Editing a nanobody against an HTH deoR-type domain-containing protein from Viridibacillus

The nanobody covers a mixed surface of helices, strands and loops on its target, an HTH deoR-type domain-containing protein from Viridibacillus. One part of this surface sets two aspartates near an isoleucine, and another offers a tyrosine among basic side chains.

Target sequence: MSKVKHVRIQMIEELLKTNKKVFVKELSEYLRVSPETIRRDLDELAQMKLVNRFHGGATMYKKVEKEPVFEQKLQSNSIAKKRIAKEAATRIENGDIIAVDVGSTTVHLASYISGKDITIVTNSIVAADAFSQALERQQFTGKIILLGGYTNPTQRSVHGALTLNLIDNFQFNKSFISCGGLLEQGIYDFDLDETLVSSKMIRNAQQAILLVDGSKVNISSLVKFGDVIDIHEIISDVVYPSKWNRYKYIWTKVQV

Starting nanobody: DVQLVESGGGLVQAGGSLRLSCAASGFTFSSYNMYWGRQAPGKGREWVSGINGRGDDAAYASSVKGRFTISRDNAKNTLYLQMNNLKPEDTALYYCAKKKGARDSSSSFDDRFYWGQGTQVTVSS

Predicted starting complex, target first:
Amino acid sequence: MSKVKHVRIQMIEELLKTNKKVFVKELSEYLRVSPETIRRDLDELAQMKLVNRFHGGATMYKKVEKEPVFEQKLQSNSIAKKRIAKEAATRIENGDIIAVDVGSTTVHLASYISGKDITIVTNSIVAADAFSQALERQQFTGKIILLGGYTNPTQRSVHGALTLNLIDNFQFNKSFISCGGLLEQGIYDFDLDETLVSSKMIRNAQQAILLVDGSKVNISSLVKFGDVIDIHEIISDVVYPSKWNRYKYIWTKVQV
Amino acid sequence: DVQLVESGGGLVQAGGSLRLSCAASGFTFSSYNMYWGRQAPGKGREWVSGINGRGDDAAYASSVKGRFTISRDNAKNTLYLQMNNLKPEDTALYYCAKKKGARDSSSSFDDRFYWGQGTQVTVSS
Repeated sequence: MSKVKHVRIQMIEELLKTNKKVFVKELSEYLRVSPETIRRDLDELAQMKLVNRFHGGATMYKKVEKEPVFEQKLQSNSIAKKRIAKEAATRIENGDIIAVDVGSTTVHLASYISGKDITIVTNSIVAADAFSQALERQQFTGKIILLGGYTNPTQRSVHGALTLNLIDNFQFNKSFISCGGLLEQGIYDFDLDETLVSSKMIRNAQQAILLVDGSKVNISSLVKFGDVIDIHEIISDVVYPSKWNRYKYIWTKVQV
Repeated sequence: DVQLVESGGGLVQAGGSLRLSCAASGFTFSSYNMYWGRQAPGKGREWVSGINGRGDDAAYASSVKGRFTISRDNAKNTLYLQMNNLKPEDTALYYCAKKKGARDSSSSFDDRFYWGQGTQVTVSS
């Protein structure tokens, strides 16, 4: 890198730290170089994962290193999540033993569940509370089993060796699973400890049902915890990606 | 016990048609996705088509799309494959299949399904 380019790059980085956003036109004027030179510099920085490009500028690069807290996830795409959960709840049959994972989409099943003699097994403290309230108001009949173990206060969930051992005692008719990312071959999420529990919910169910909003489609995350081939049905607010044609018949699109 | 019994295979001239049937028992048929697979001589088993439990949506391998139609009759616990415009390369042992639960399966393709015994389809040129 030339000394002139090195100094120019340092100036761009400092302006990003101060302003959080930079624009090609303003950088060109300030640094007295062509807009083309600035575009090349920003494109190079984006390739190095030092900035995020947008049309006409760049922002500071943000590395996504951790999962949002559960309440923030509840606010994101909430209409889509509720519609997905409403459709998913119609898959629950009288007498089912179902698993419900930790998820801001799966928690909404408690709003739409109906029927008799349904057993809910979950490691989500929030879902257990929501289903308990549904039982109290007689929205359905049955029982709820909250799996024990170590708590995750940020996700309001339970995980660890005790949780994994307890879940192996169950054979589910259905499991309802969320994810942080879905690719053609795999199901991904952020947290290893929680994904170990969700993986067992898939493995121990006769039918695993994946609930995924469009923001998670074609997105990977830190931990692969399942294969799409093991999923009975995918319920989403978007259509399946065109390259995934072999799985279209397991894909249910809901209207939002 | 899951049981899948295929029928309707035979010898047919290129351009001809056959309809395969699969009688299913040992599980609640309408609750499960169903599949057809095939194995040509000297080759591994390949996926041909799949259909959802309701029978209202299906998918096909590119080699058969537009020529084959999968269907099911949930009242008769029967899966069908209508094969039209048959080609010599369609010659294979055709299998009806049901997906195993993840606990009961391994990573290999053949191990992820309960398979029938198959019905032979031979297409002469």

All structures and outcomes here come from computation rather than measurement. Residues are numbered sequentially along each chain, not by an antibody scheme.

At the start, the binder's Lys99 and Arg112, in CDR3, meet the target patch formed by Asp227, Ile229 and Asp230. Residues of CDR1 and CDR2 gather around the target's Tyr249.

1. Is the variant with methionine in place of Asn52 likely to gain or lose affinity? Prediction: likely to lose a great deal compared with the starting design. In CDR2, Asn52 rests against the target's Tyr249, whereas the methionine variant has no reliable bound structure. A longer, nonpolar side chain may fit poorly here. Asn52 stays.

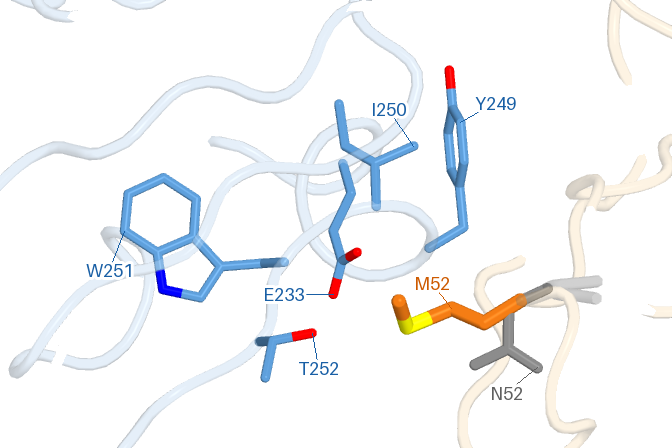
Methionine in place of Asn52 near the target's Tyr249, Ile250 and Trp251, with the old side chain gray, the new one orange and target residues blue. Dashes in these pictures mark polar contacts in a single prediction; the discussion ignores those that don't recur across predictions.

2. How is affinity affected by arginine in place of Ser31, valine in place of Ala102 and proline in place of Ser107? Prediction: it increases greatly, making this the best design so far. In CDR1, Arg31 retains serine's backbone hydrogen bond to the target's Gln207 and adds a salt bridge to its Glu93. In CDR3, Ala102 lies against target Asp230, while Val102 instead forms a backbone-to-backbone hydrogen bond with target Arg203. Position 107 in that loop has no lasting contact in either form. The binder's Tyr32 also gains a hydrogen bond to target Gln206, and its Tyr35 loses one to target Tyr249. All three edits carry forward, though none can be credited alone.

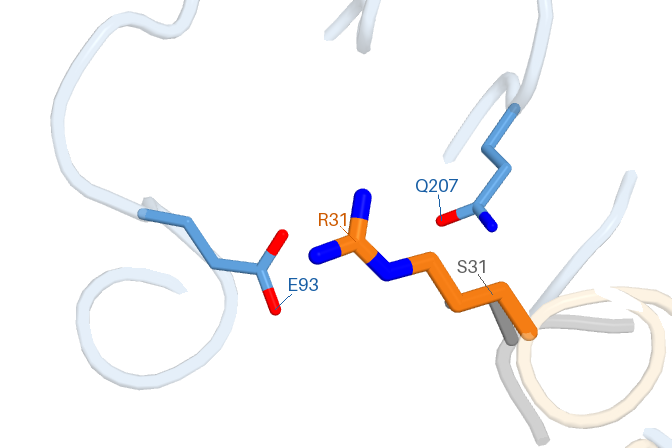
Arginine in place of Ser31, with the target's Glu93 and Gln207.

3. Isoleucine in place of Tyr35: keep, cut or indifferent? Prediction: keep; binding improves over the best design so far. This CDR1 tyrosine presses against the target's Tyr249, which the smaller isoleucine only grazes. The binder's Ala58 and Arg103 gain backbone hydrogen bonds to target Lys248 and Arg203, respectively, while its Asn52, Val102 and Asp104 lose hydrogen bonds. Less bulk may let the loops settle differently, but the contacts do not clearly explain the gain.

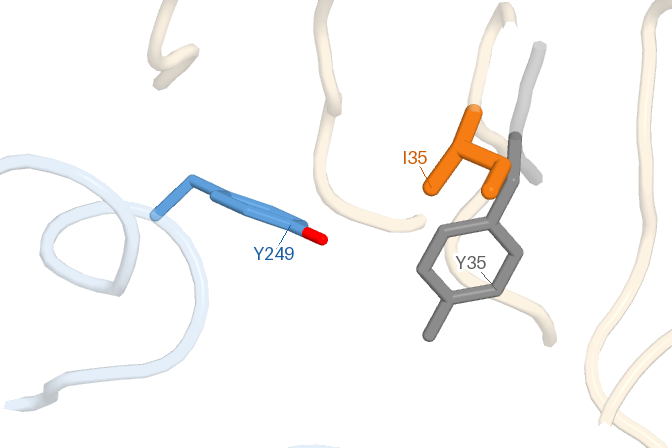
Isoleucine in place of Tyr35, with the target's Tyr249.

4. Is affinity likely to rise or fall with tyrosine in place of Arg31, tyrosine in place of Gly50 and asparagine in place of Arg112? Prediction: likely to fall steeply, so the edits are dropped. The variant cannot be placed on the target with confidence. It gives up the charges that pair binder Arg31 with target Glu93 and binder Arg112 with target Asp227 and Asp230. It also adds a ring in CDR2 where Gly50 just brushes target Tyr249. Lost charge, crowding or both could be responsible.

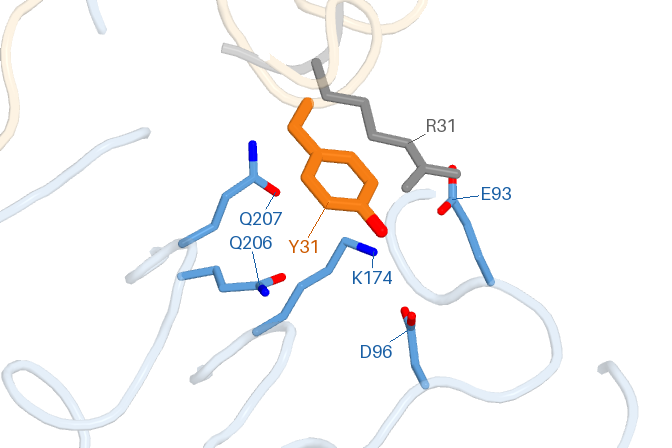
Tyrosine in place of Arg31, with target residues including Glu93, Gln206 and Gln207.

5. What happens to affinity with tyrosine in place of Asn33, glutamine in place of Lys99 and tryptophan in place of Phe109? Prediction: it decreases sharply, and none of the edits is kept. Beforehand, Asn33 in CDR1 hydrogen bonds to the backbone of target His232 and leans on target Tyr249. In CDR3, Lys99 forms a salt bridge with target Asp230, and Phe109 sits against target Ile229. The variant enlarges two side chains and removes a charge, but yields no dependable complex to show which matters.

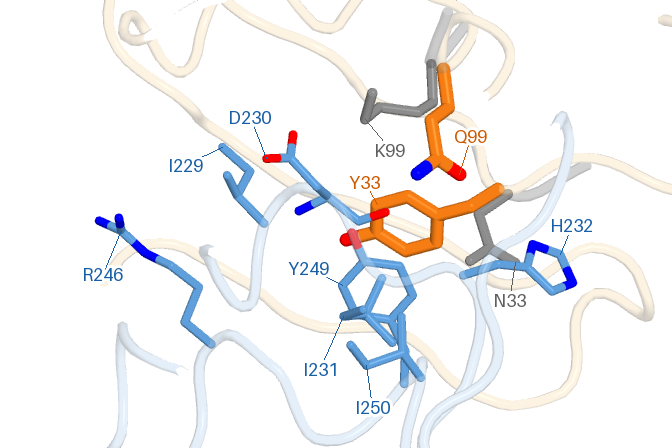
Glutamine in place of Lys99 and tyrosine in place of Asn33, laid onto the earlier design's pose near the target's Asp230, His232 and Tyr249.

6. What is the call on alanine in place of Lys99: keep, cut or indifferent? Prediction: cut; binding becomes much worse. Lysine lies along the target's Asp230 and pairs with its charge, and with alanine no convincing binding arrangement emerges. Because this edit stands alone, it suggests that the acidic patch needs lysine's reach, its positive charge or both.

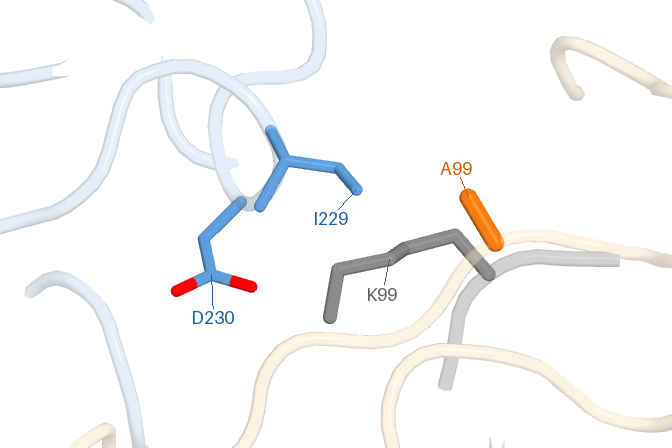
Alanine in place of Lys99, laid onto the earlier design's pose beside the target's Ile229 and Asp230.

7. Does proline in place of Gly101 stand to gain or lose affinity? Prediction: likely to gain, and this becomes the best design so far. The CDR3 glycine skims the target's Arg203, and proline makes no consistent target contact. Next door, the binder's Val102 now nestles against target Arg203 and Asp230. Against that, binder Arg103 loses a backbone hydrogen bond to target Arg203, and binder Arg54 approaches the similarly charged target Arg91. Proline restricts the backbone, so it may help by holding the loop in a useful shape.

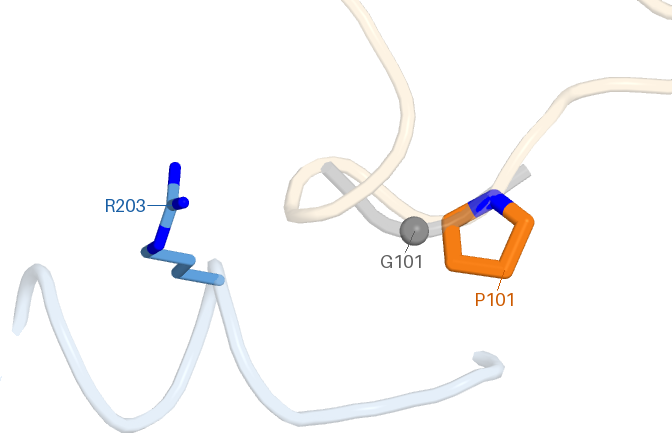
Proline in place of Gly101, with the target's Arg203.

8. What is the effect on affinity of arginine in place of Lys99, glutamine in place of Arg112 and asparagine in place of Phe113? Prediction: a large decrease, so these CDR3 edits are discarded. Arg99 preserves the salt bridge to target Asp230 and adds a hydrogen bond to the backbone of target Ile229. However, Gln112 loses arginine's salt bridges to target Asp227 and Asp230, and Asn113 loses phenylalanine's contact with Ile229. A positive charge at binder position 99 seems insufficient to hold this patch by itself.

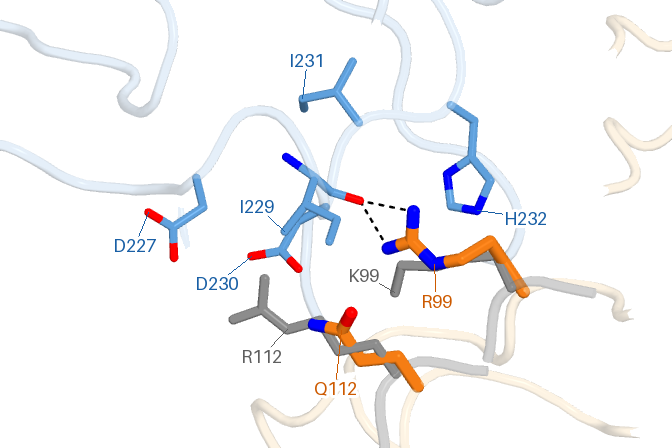
Arginine in place of Lys99 and glutamine in place of Arg112, near the target's Asp227, Ile229 and Asp230.

9. Keep, cut or indifferent for tryptophan in place of Asn52? Prediction: cut; binding worsens greatly. The large ring trades asparagine's contact with target Tyr249 for contacts with target His232, Glu233 and Ile250. Meanwhile, the binder's Asp57 loses its salt bridge to target Lys248. Taken with the methionine variant, this suggests that position 52 tolerates large hydrophobic side chains poorly, even when they find something to touch.

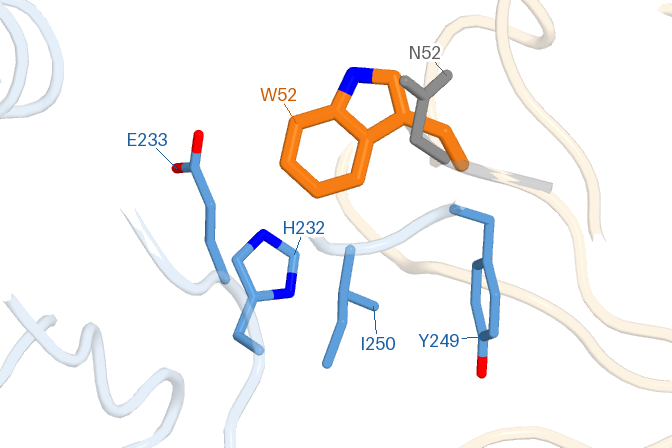
Tryptophan in place of Asn52, with the target's His232, Glu233, Tyr249 and Ile250.

10. Is a gain or a loss of affinity likely with proline in place of Lys99, alanine in place of Val102 and tyrosine in place of Arg112? Prediction: a heavy loss, leaving the best design so far unchanged. No trustworthy bound structure results. Both CDR3 charges that pair with the target's aspartates are gone, as is the valine that contacts target Arg203 and Asp230. Given the alanine variant at position 99, losing the lysine might be enough, though the other edits may contribute.

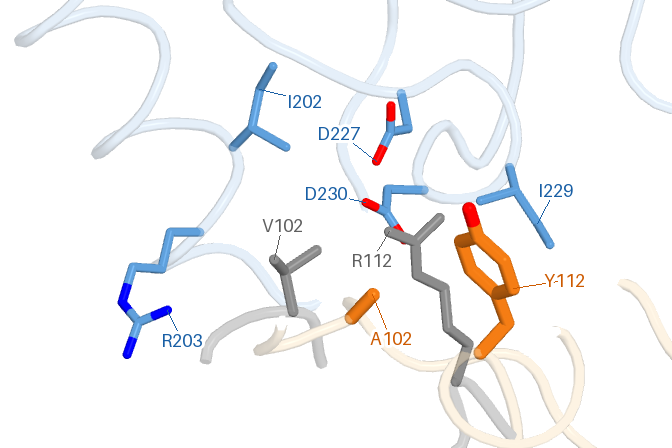
Tyrosine in place of Arg112 and alanine in place of Val102, laid onto the earlier design's pose near the target's Arg203, Asp227, Ile229 and Asp230.

11. How does serine in place of Phe113 affect affinity? Prediction: affinity drops sharply, so Phe113 stays. The CDR3 ring lies against the target's Ile229, whereas serine holds no stable contact and the nanobody sits differently on the target. This hydrophobic pairing probably helps set the binder's orientation, a job that a small polar side chain would do poorly.

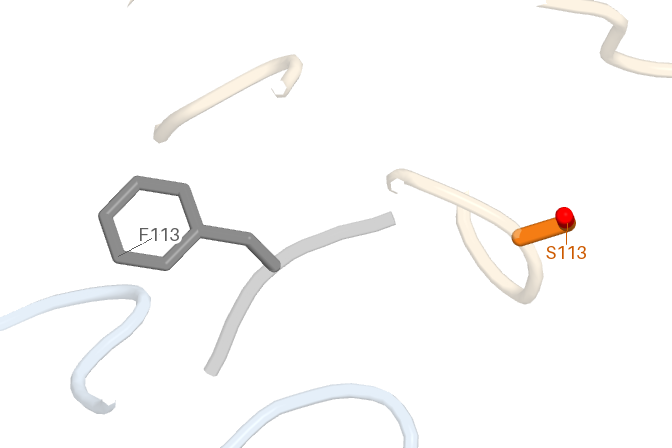
Serine in place of Phe113, with the old binder laid onto the new pose and no target residue close enough to draw.

12. Asparagine in place of Asp57: keep, cut or indifferent? Prediction: keep; binding improves, giving a new best design so far. In CDR2, aspartate forms a salt bridge with the target's Lys248. Asparagine instead hydrogen bonds to the target backbone at Lys248 and Trp251, while still touching Tyr249. The binder's Ile35 now rests on that tyrosine and its Asn52 no longer does, and its Ala59 loses contact with target Arg246. Unlike a carboxylate, an amide can donate as well as accept hydrogen bonds, which may suit this stretch of backbone.

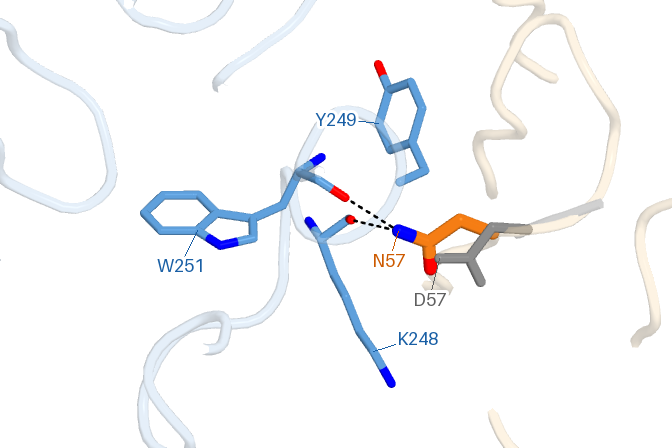
Asparagine in place of Asp57, with the target's Lys248, Tyr249 and Trp251.

13. Is the variant with glutamate in place of Arg31 likely to gain or lose affinity? Prediction: likely neither; affinity probably holds, and Arg31 is retained. The salt bridge to the target's Glu93 gives way to two neighboring negative charges, while the backbone hydrogen bond to target Gln207 persists. That salt bridge apparently contributes little, perhaps because water screens the charges.

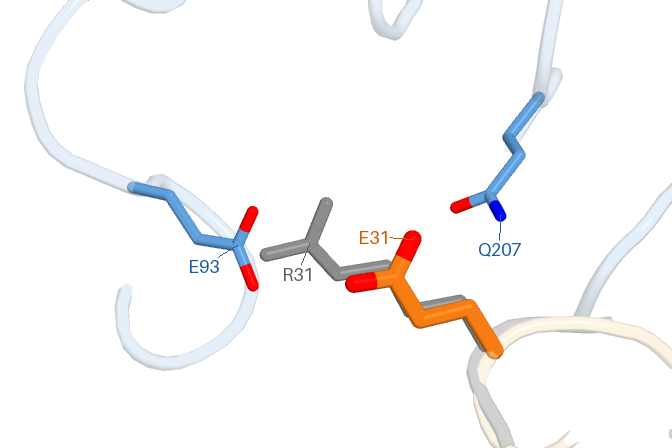
Glutamate in place of Arg31, with the target's Glu93 and Gln207.

14. What does tyrosine in place of Arg103 do to affinity? Prediction: nothing discernible, and the edit is not adopted. Both CDR3 residues lie against the target's Arg203 and share a backbone-to-backbone hydrogen bond with it. Tyrosine loses arginine's hydrogen bond to the backbone of target Asp168 but gains contact with target Asn204. These changes may cancel, or the preserved contacts may matter most.

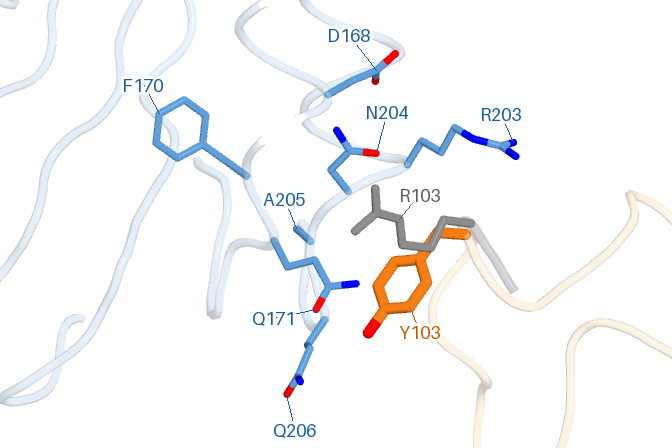
Tyrosine in place of Arg103, with target residues including Asp168, Arg203 and Asn204.

The best design overall is variant 12, which has a confidently modelled interface and is predicted to bind far better than the start. It carries arginine in place of Ser31, isoleucine in place of Tyr35, asparagine in place of Asp57, proline in place of Gly101, valine in place of Ala102 and proline in place of Ser107.

Final nanobody: DVQLVESGGGLVQAGGSLRLSCAASGFTFSRYNMIWGRQAPGKGREWVSGINGRGDNAAYASSVKGRFTISRDNAKNTLYLQMNNLKPEDTALYYCAKKKPVRDSSPSFDDRFYWGQGTQVTVSS

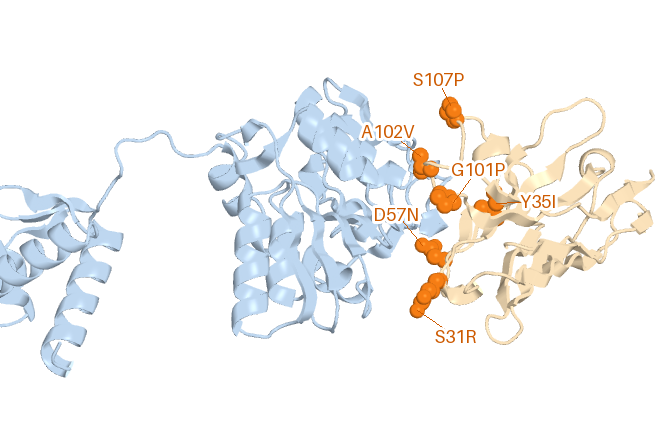
The whole final complex, with the target pale blue, the binder pale orange and the side chains that differ from the start as orange spheres.

The predictions favor a binder that meets the target's Asp227, Ile229 and Asp230 with both positive charge and hydrophobic surface. In CDR3, that means lysine at 99, arginine at 112 and phenylalanine at 109 and 113. Single edits support positions 99 and 113, while the case for 109 and 112 rests on contacts and combined edits. In the same loop, proline is favored at 101, beside a valine that touches target Arg203.

Around the target's Tyr249, the predictions favor modestly sized binder side chains: isoleucine at 35 and an amide at 57 that can bond to the target backbone, with asparagine retained at 33 and 52. Binder positions 31 and 103 look more forgiving, accepting glutamate and tyrosine, respectively, with their backbone hydrogen bonds intact. The edits to avoid are those expected to weaken binding sharply: large hydrophobic side chains at 52, a small polar one at 113, and removal of the positive charges facing the target's aspartates.